# A nanobody against a Saprospiraceae phage protein

Our starting design was a nanobody, modelled against a phage protein from a Saprospiraceae bacterium.

Target sequence: MKEPKLFEKAIDWAKKKGFSNIKANTEDYETPVKFARDGEEDQPFIPDITATRLGSKNYVEIALKTDDTARRVSKWKLLSTLAAMKSGKLFLLAPKGHKAFTVDLIKKHHINATVESI

Starting nanobody: QVKLEESGGGLVQAGGSLRLSCAASERSENVLAMAWFRQAPGAEREFVAVIDWSTGTAYYADSVKGRFTISRDNAKVTVYLQMNNLKREDTAVYFCAVLLRIIRGGPIGVYAYWGQGTQVTVSS

Predicted starting complex, target first:
């Protein structure tokens, strides 16, 4: 679970960008729809934040440095695909010190996403 | 233009099964993913299942895992949804979607296309 302060910043970012219908994997918010990978149903992917804007479905992920990059890459590829189908985007919100790593990771793995600072 | 031909919907009793199919009028090498979504009256269209076209890896909404199976026939550019142990809350219009990379003859990019939908009604 990511820190509540990071969720607060990310949700504030989404509100400032005009997103509505915000769901978030944090207290006091409705949990986003979970995704189960075939054969790994007991390890669901839970988006950090989902939001809509003008009918589009968007995913917003708090992007932190981590040792477990393989699972995160799989999750972000899925969310990017689902967003594209619903005319939306995957946004990766990186706190100070995490942006360069995030940009390099999505370039290395060819993930279509927008990286922004928070 | 890309056409999606959906079939297999209908009326079924709770606990029953249906198999949906959707063929895309597109070359398999242009397909990135195919998916099923559904929309109940008065609700938003919600994700059901997606299959990555290159790997065949499948993902499901939590509400249908264990009951629904997405699969594909790569050569026919066709996606299927096997729906088992159907419940009244599964009643919806089911939409096929395809995500394409279009490289020739038009704007280069990634585009989503949607079928017209097929009605699934689960009676008690």

Numbering runs sequentially along each chain, without an antibody scheme. All structures and binding effects here were computed, not measured.

The nanobody sat against a target helix and a nearby strand. Its Ala35, Phe37, Leu99, Ala112 and Trp114 gathered around the helix's Met85, while its Phe47 and Val50 met target Leu82. Binder Tyr59 lay against target Arg37, Phe45 and Leu78, and its neighbours Ala58 and Tyr60 formed backbone hydrogen bonds with target Asp38 and Ala36, respectively.

## Trial 1: Leu32Tyr/Leu100Ala/Val110Glu

With Leu32Tyr in CDR1 and Leu100Ala/Val110Glu in CDR3, predicted affinity rose. None of the old residues had a steady target contact. Among the new ones, only Glu110 did, hydrogen-bonding to target Asn112. A carboxylate can accept a bond from an amide, as valine's side chain cannot, though the credit may be shared. This became the working design.

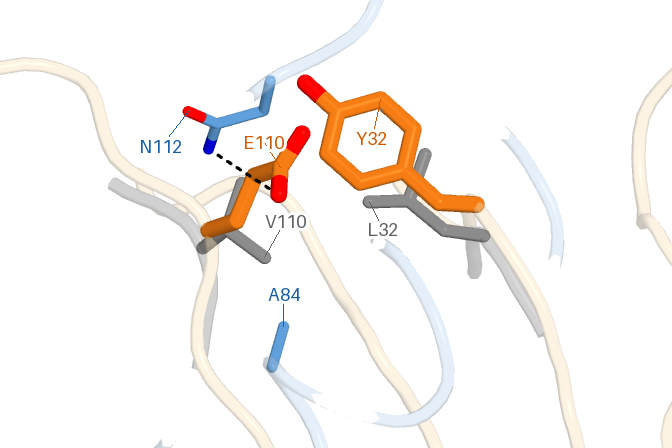
Val110Glu and Leu32Tyr with target Ala84 and Asn112; in close-ups, old side chains are gray, new ones orange and target residues blue. Throughout, dashed lines are the polar contacts of just the one model drawn; only those that persist from model to model count as bonds in the text.

## Trial 2: Leu99Pro

Leu99Pro, in CDR3, lowered predicted affinity. Leucine had spanned Thr81, Ala84 and Met85 on the target helix, whereas proline kept only Met85. Its short ring probably could not cover the same surface, and leucine stayed.

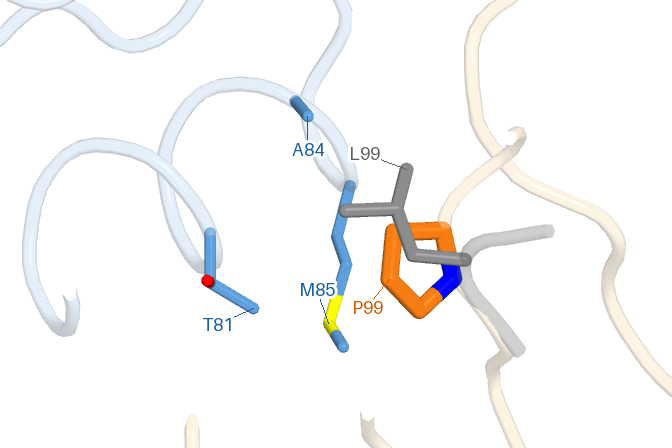
Leu99Pro with target Thr81, Ala84 and Met85.

## Trial 3: Ala33Gly/Val50Gly/Thr57Val/Tyr59Ala

Ala33Gly in CDR1 with Val50Gly/Thr57Val/Tyr59Ala in CDR2 came out far behind in the prediction. The variant could not be placed reliably, leaving no new contacts to read. Stripping back Val50 and Tyr59 plausibly removed packing against target Leu82, Arg37, Phe45 and Leu78.

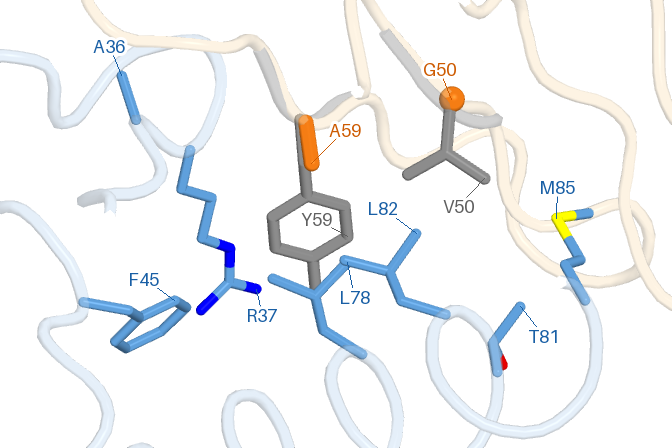
Tyr59Ala and Val50Gly, laid onto the earlier pose, with target Arg37, Phe45, Leu78 and Leu82.

## Trial 4: Ala58Ser/Tyr59Ser/Ala112Pro

Ala58Ser/Tyr59Ser in CDR2 with Ala112Pro in CDR3 underperformed in silico. The pose shifted: position 58 lost its backbone bond to target Asp38, Ser59 merely brushed target Ser87, and Pro112 met target Leu82 instead of Met85. Binder Tyr60 and Lys65 also let go of target Asp38 and Glu41. Serine may have been too small to replace the aromatic anchor, though it was not tested alone.

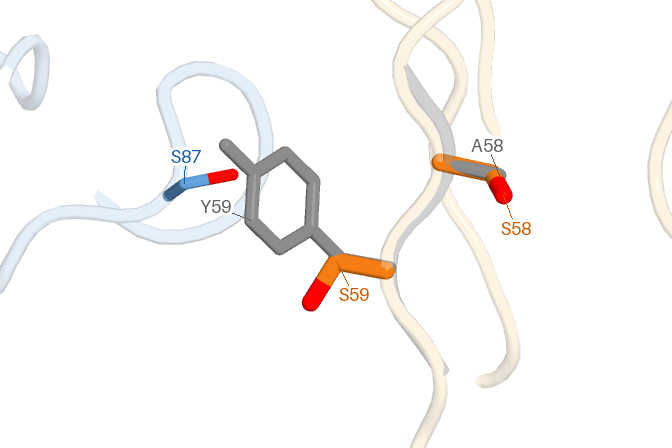
Tyr59Ser and Ala58Ser with target Ser87, the old binder laid onto the new pose.

## Trial 5: Val98Trp

Predicted affinity fell sharply with Val98Trp in CDR3. Valine had only grazed target Met85, and tryptophan made no steady contact. So small a contact change hardly explains the result; the bulky ring may have disturbed the base of the loop.

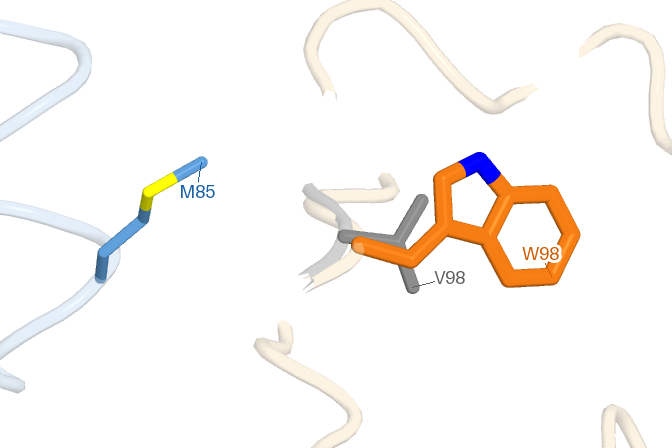
Val98Trp with target Met85.

## Trial 6: Met34Asp/Val50Pro/Glu110Ile/Ala112Pro

Met34Asp/Val50Pro/Glu110Ile/Ala112Pro, spread over all three CDRs, greatly decreased predicted affinity. Pro50 added target Phe35 and Leu78 to its Leu82 contact, Pro112 kept target Met85, and binder Phe47 gained it. But Ile110 lost the hydrogen bond to target Asn112, and Asp34, still only skimming Met85, put a charge where nanobodies usually bury a side chain. Either might have outweighed the extra packing.

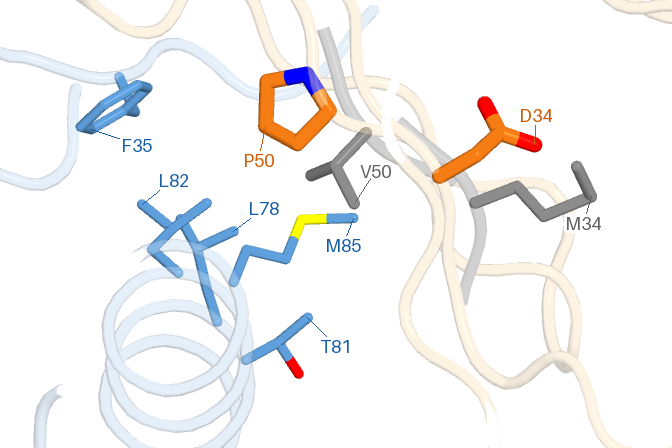
Val50Pro and Met34Asp with target Phe35, Leu78, Leu82 and Met85.

## Trial 7: Val50Ala/Thr57Ile/Leu99Trp

Val50Ala/Thr57Ile in CDR2 with Leu99Trp in CDR3 underperformed badly in silico. Ile57 rested more firmly on target Arg37 than threonine had. However, Ala50 lost target Leu82 and only grazed Leu78, while Trp99 kept target Thr81 and Ala84 but lost Met85. A looser hold on the helix was a likely cost.

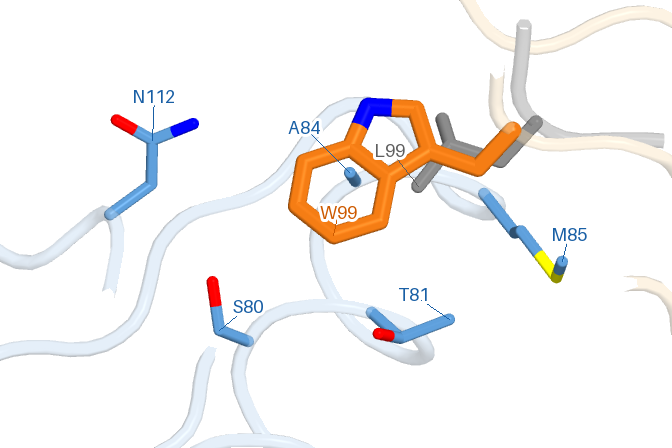
Leu99Trp with target Thr81, Ala84 and Met85.

## Trial 8: Ala33Ser/Leu99Trp/Ala112Gly

For Ala33Ser in CDR1 with Leu99Trp/Ala112Gly in CDR3, predicted affinity dropped steeply. No dependable pose emerged. All three original residues had touched target Met85, Ala33 only lightly, so reshaping them together may have spoiled the fit around that hydrophobic side chain.

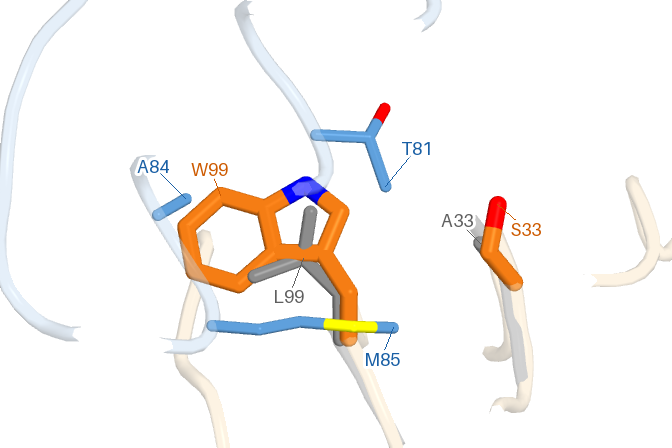
Leu99Trp and Ala33Ser with target Thr81, Ala84 and Met85.

## Trial 9: Ala97Pro/Leu99Phe/Glu110Gln

The CDR3 substitutions Ala97Pro/Leu99Phe/Glu110Gln came out behind in the prediction. Phe99 kept leucine's helix contacts, and Pro97 brushed target Met85 as alanine had. Gln110, though, gave up the hydrogen bond to target Asn112, and binder Lys65 lost target Glu41. The missing bond could have mattered, as could backbone strain from proline.

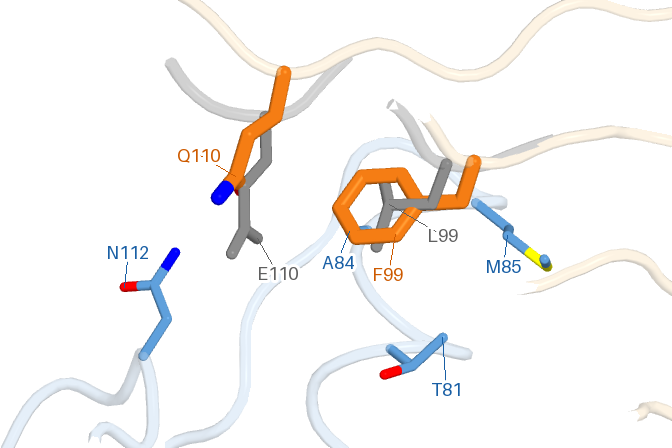
Leu99Phe and Glu110Gln with target Thr81, Ala84, Met85 and Asn112.

## Trial 10: Ala58Val/Glu110Asn/Ala112Met

Ala58Val in CDR2 with Glu110Asn/Ala112Met in CDR3 brought a large decrease in predicted affinity. Val58 kept the backbone bond to target Asp38 and packed against it, while binder Tyr60 lost that packing. Met112 still met target Met85. Asn110, shorter than glutamate, no longer held target Asn112. Lost reach and crowding were both possible causes, and the working design remained that of trial 1.

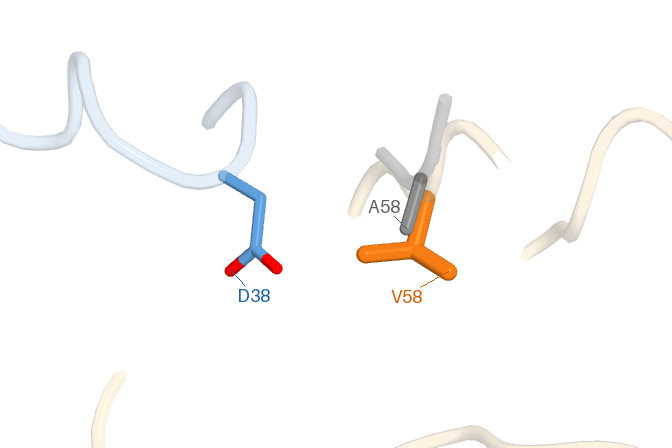
Ala58Val with target Asp38.

## Trial 11: Pro107Lys

Pro107Lys, in CDR3, increased predicted affinity. Neither residue had a steady target contact, so the contacts offered no explanation. Removing proline's backbone constraint may have let the loop settle differently. Lys107 joined the working design.

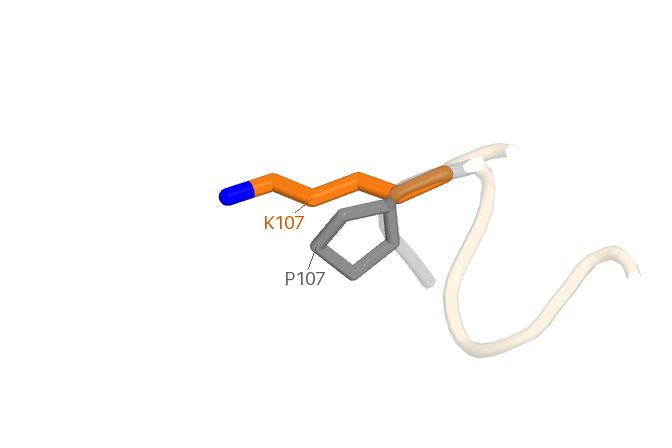
Pro107Lys, with no target residue close enough to draw.

## Trial 12: Glu29Phe/Ile102Arg/Ile108Leu/Tyr111Glu

Glu29Phe in CDR1 with Ile102Arg/Ile108Leu/Tyr111Glu in CDR3 outperformed the working design in silico. None of these positions steadily touched the target before or after, but binder Glu110 now packed against target Asn112 as well as bonding to it. That suggested an indirect effect on the loop, which no single substitution could claim. All four were carried forward.

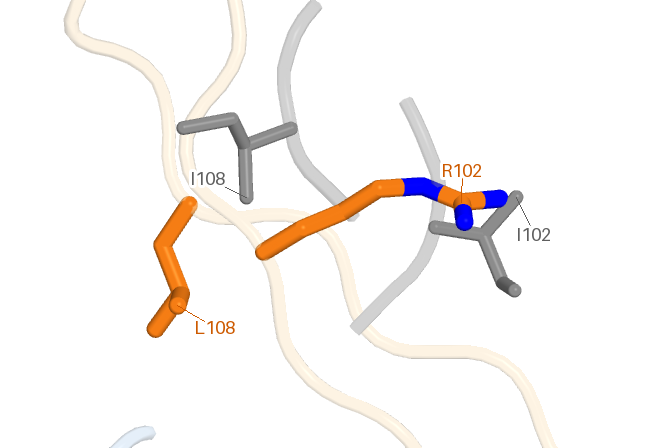
Ile108Leu and Ile102Arg, the old binder laid onto the new pose, with no target residue close enough to draw.

## Trial 13: Tyr59Lys

With Tyr59Lys in CDR2, predicted affinity plunged. The model found no convincing placement for the variant. Tyrosine had offered a broad ring to target Arg37, Phe45 and Leu78. Lysine lacks that flat surface and would bring a positive charge near the arginine. This lone substitution suggested that losing the ring had also hurt in trials 3 and 4.

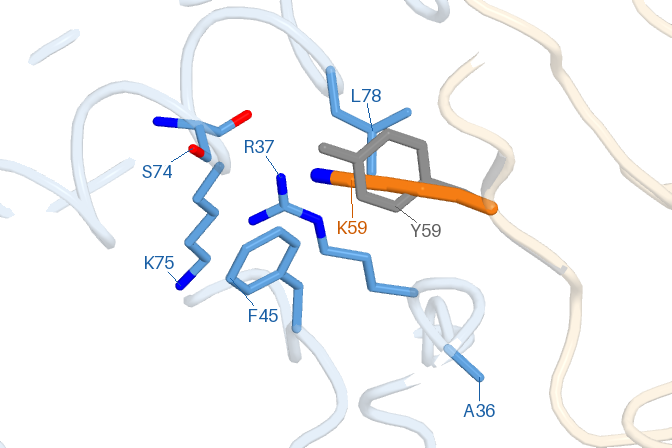
Tyr59Lys, laid onto the earlier pose, with target Arg37, Phe45 and Leu78.

## Trial 14: Tyr32Leu/Ala33Ser/Arg102Ile

Tyr32Leu/Ala33Ser in CDR1 with Arg102Ile in CDR3 left predicted affinity essentially unchanged. Leu32 lost tyrosine's faint contact with target Lys77 and Thr81, Ser33 grazed target Thr81 and Met85 like alanine, and position 102 stayed clear. Binder Glu110 lost its extra packing on target Asn112. These peripheral positions seemed tolerant, and the working design stood.

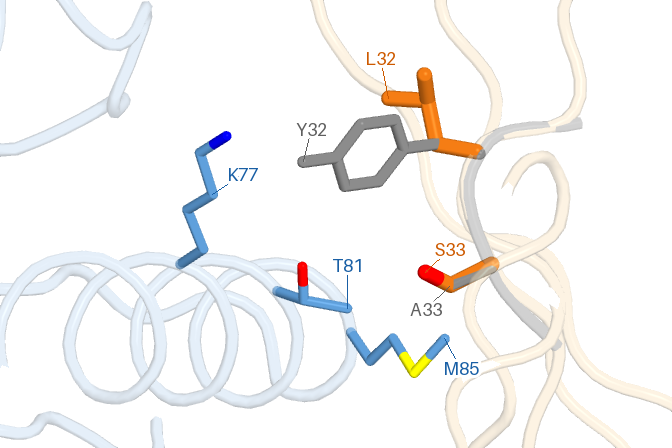
Ala33Ser and Tyr32Leu with target Lys77, Thr81 and Met85.

## Trial 15: Tyr32Phe/Ala33Gly/Ala58Gly/Tyr59Val

Tyr32Phe/Ala33Gly in CDR1 with Ala58Gly/Tyr59Val in CDR2 finished far behind in the prediction. The light CDR1 contacts thinned, while Gly58 kept and added backbone bonding to target Asp38. Val59 reached target Phe35, Arg37 and Leu78 but lost Phe45. A small hydrophobic side chain apparently could not replace the ring, although the flexible glycines may also have contributed.

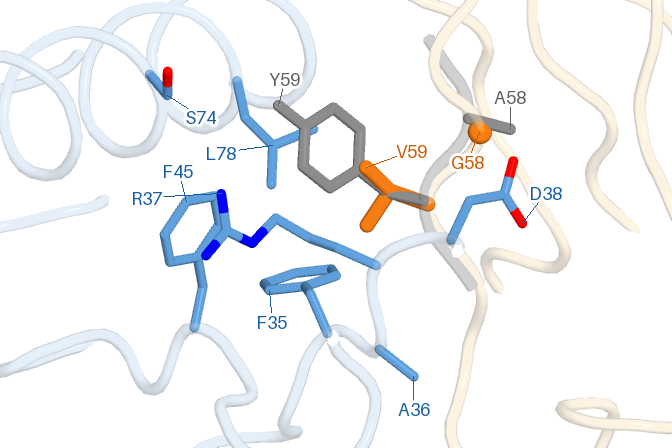
Tyr59Val and Ala58Gly with target Phe35, Arg37, Asp38, Phe45 and Leu78.

## What this target wants

The best design came from trial 12 and combined the substitutions of trials 1, 11 and 12. It came out far ahead of the start in the prediction, with a confidently modelled interface.

Final nanobody: QVKLEESGGGLVQAGGSLRLSCAASERSFNVYAMAWFRQAPGAEREFVAVIDWSTGTAYYADSVKGRFTISRDNAKVTVYLQMNNLKREDTAVYFCAVLARRIRGGKLGEEAYWGQGTQVTVSS

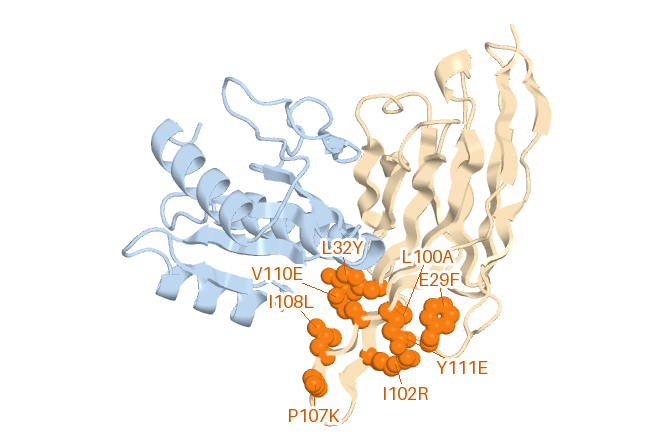
The final complex, with the target pale blue, the binder pale orange and side chains that differ from the start as orange spheres.

The predictions favored a hydrophobic grip on the target helix: binder Leu99 across Thr81, Ala84 and Met85, small alanines at binder positions 35 and 112 beside Met85, and binder Val50 against Leu82. The framework helped throughout, with its Phe47 on target Phe35 and Leu82, and its Phe37, Arg45 and Trp114 around target Met85 and Lys86.

Along the target strand, they favored aromatic Tyr59 on the binder, flanked by the backbone bonds of Ala58 and Tyr60. At binder position 110 they favored glutamate, within reach of target Asn112, though that position never changed alone. The other retained substitutions lay in loops with little or no target contact.

The clearest things to avoid, by these predictions, were lysine at binder position 59, tryptophan at 98 and proline at 99. Combinations that shrank Tyr59 or replaced Val50, Leu99, Glu110 or Ala112 also fell behind, even when they gained contacts.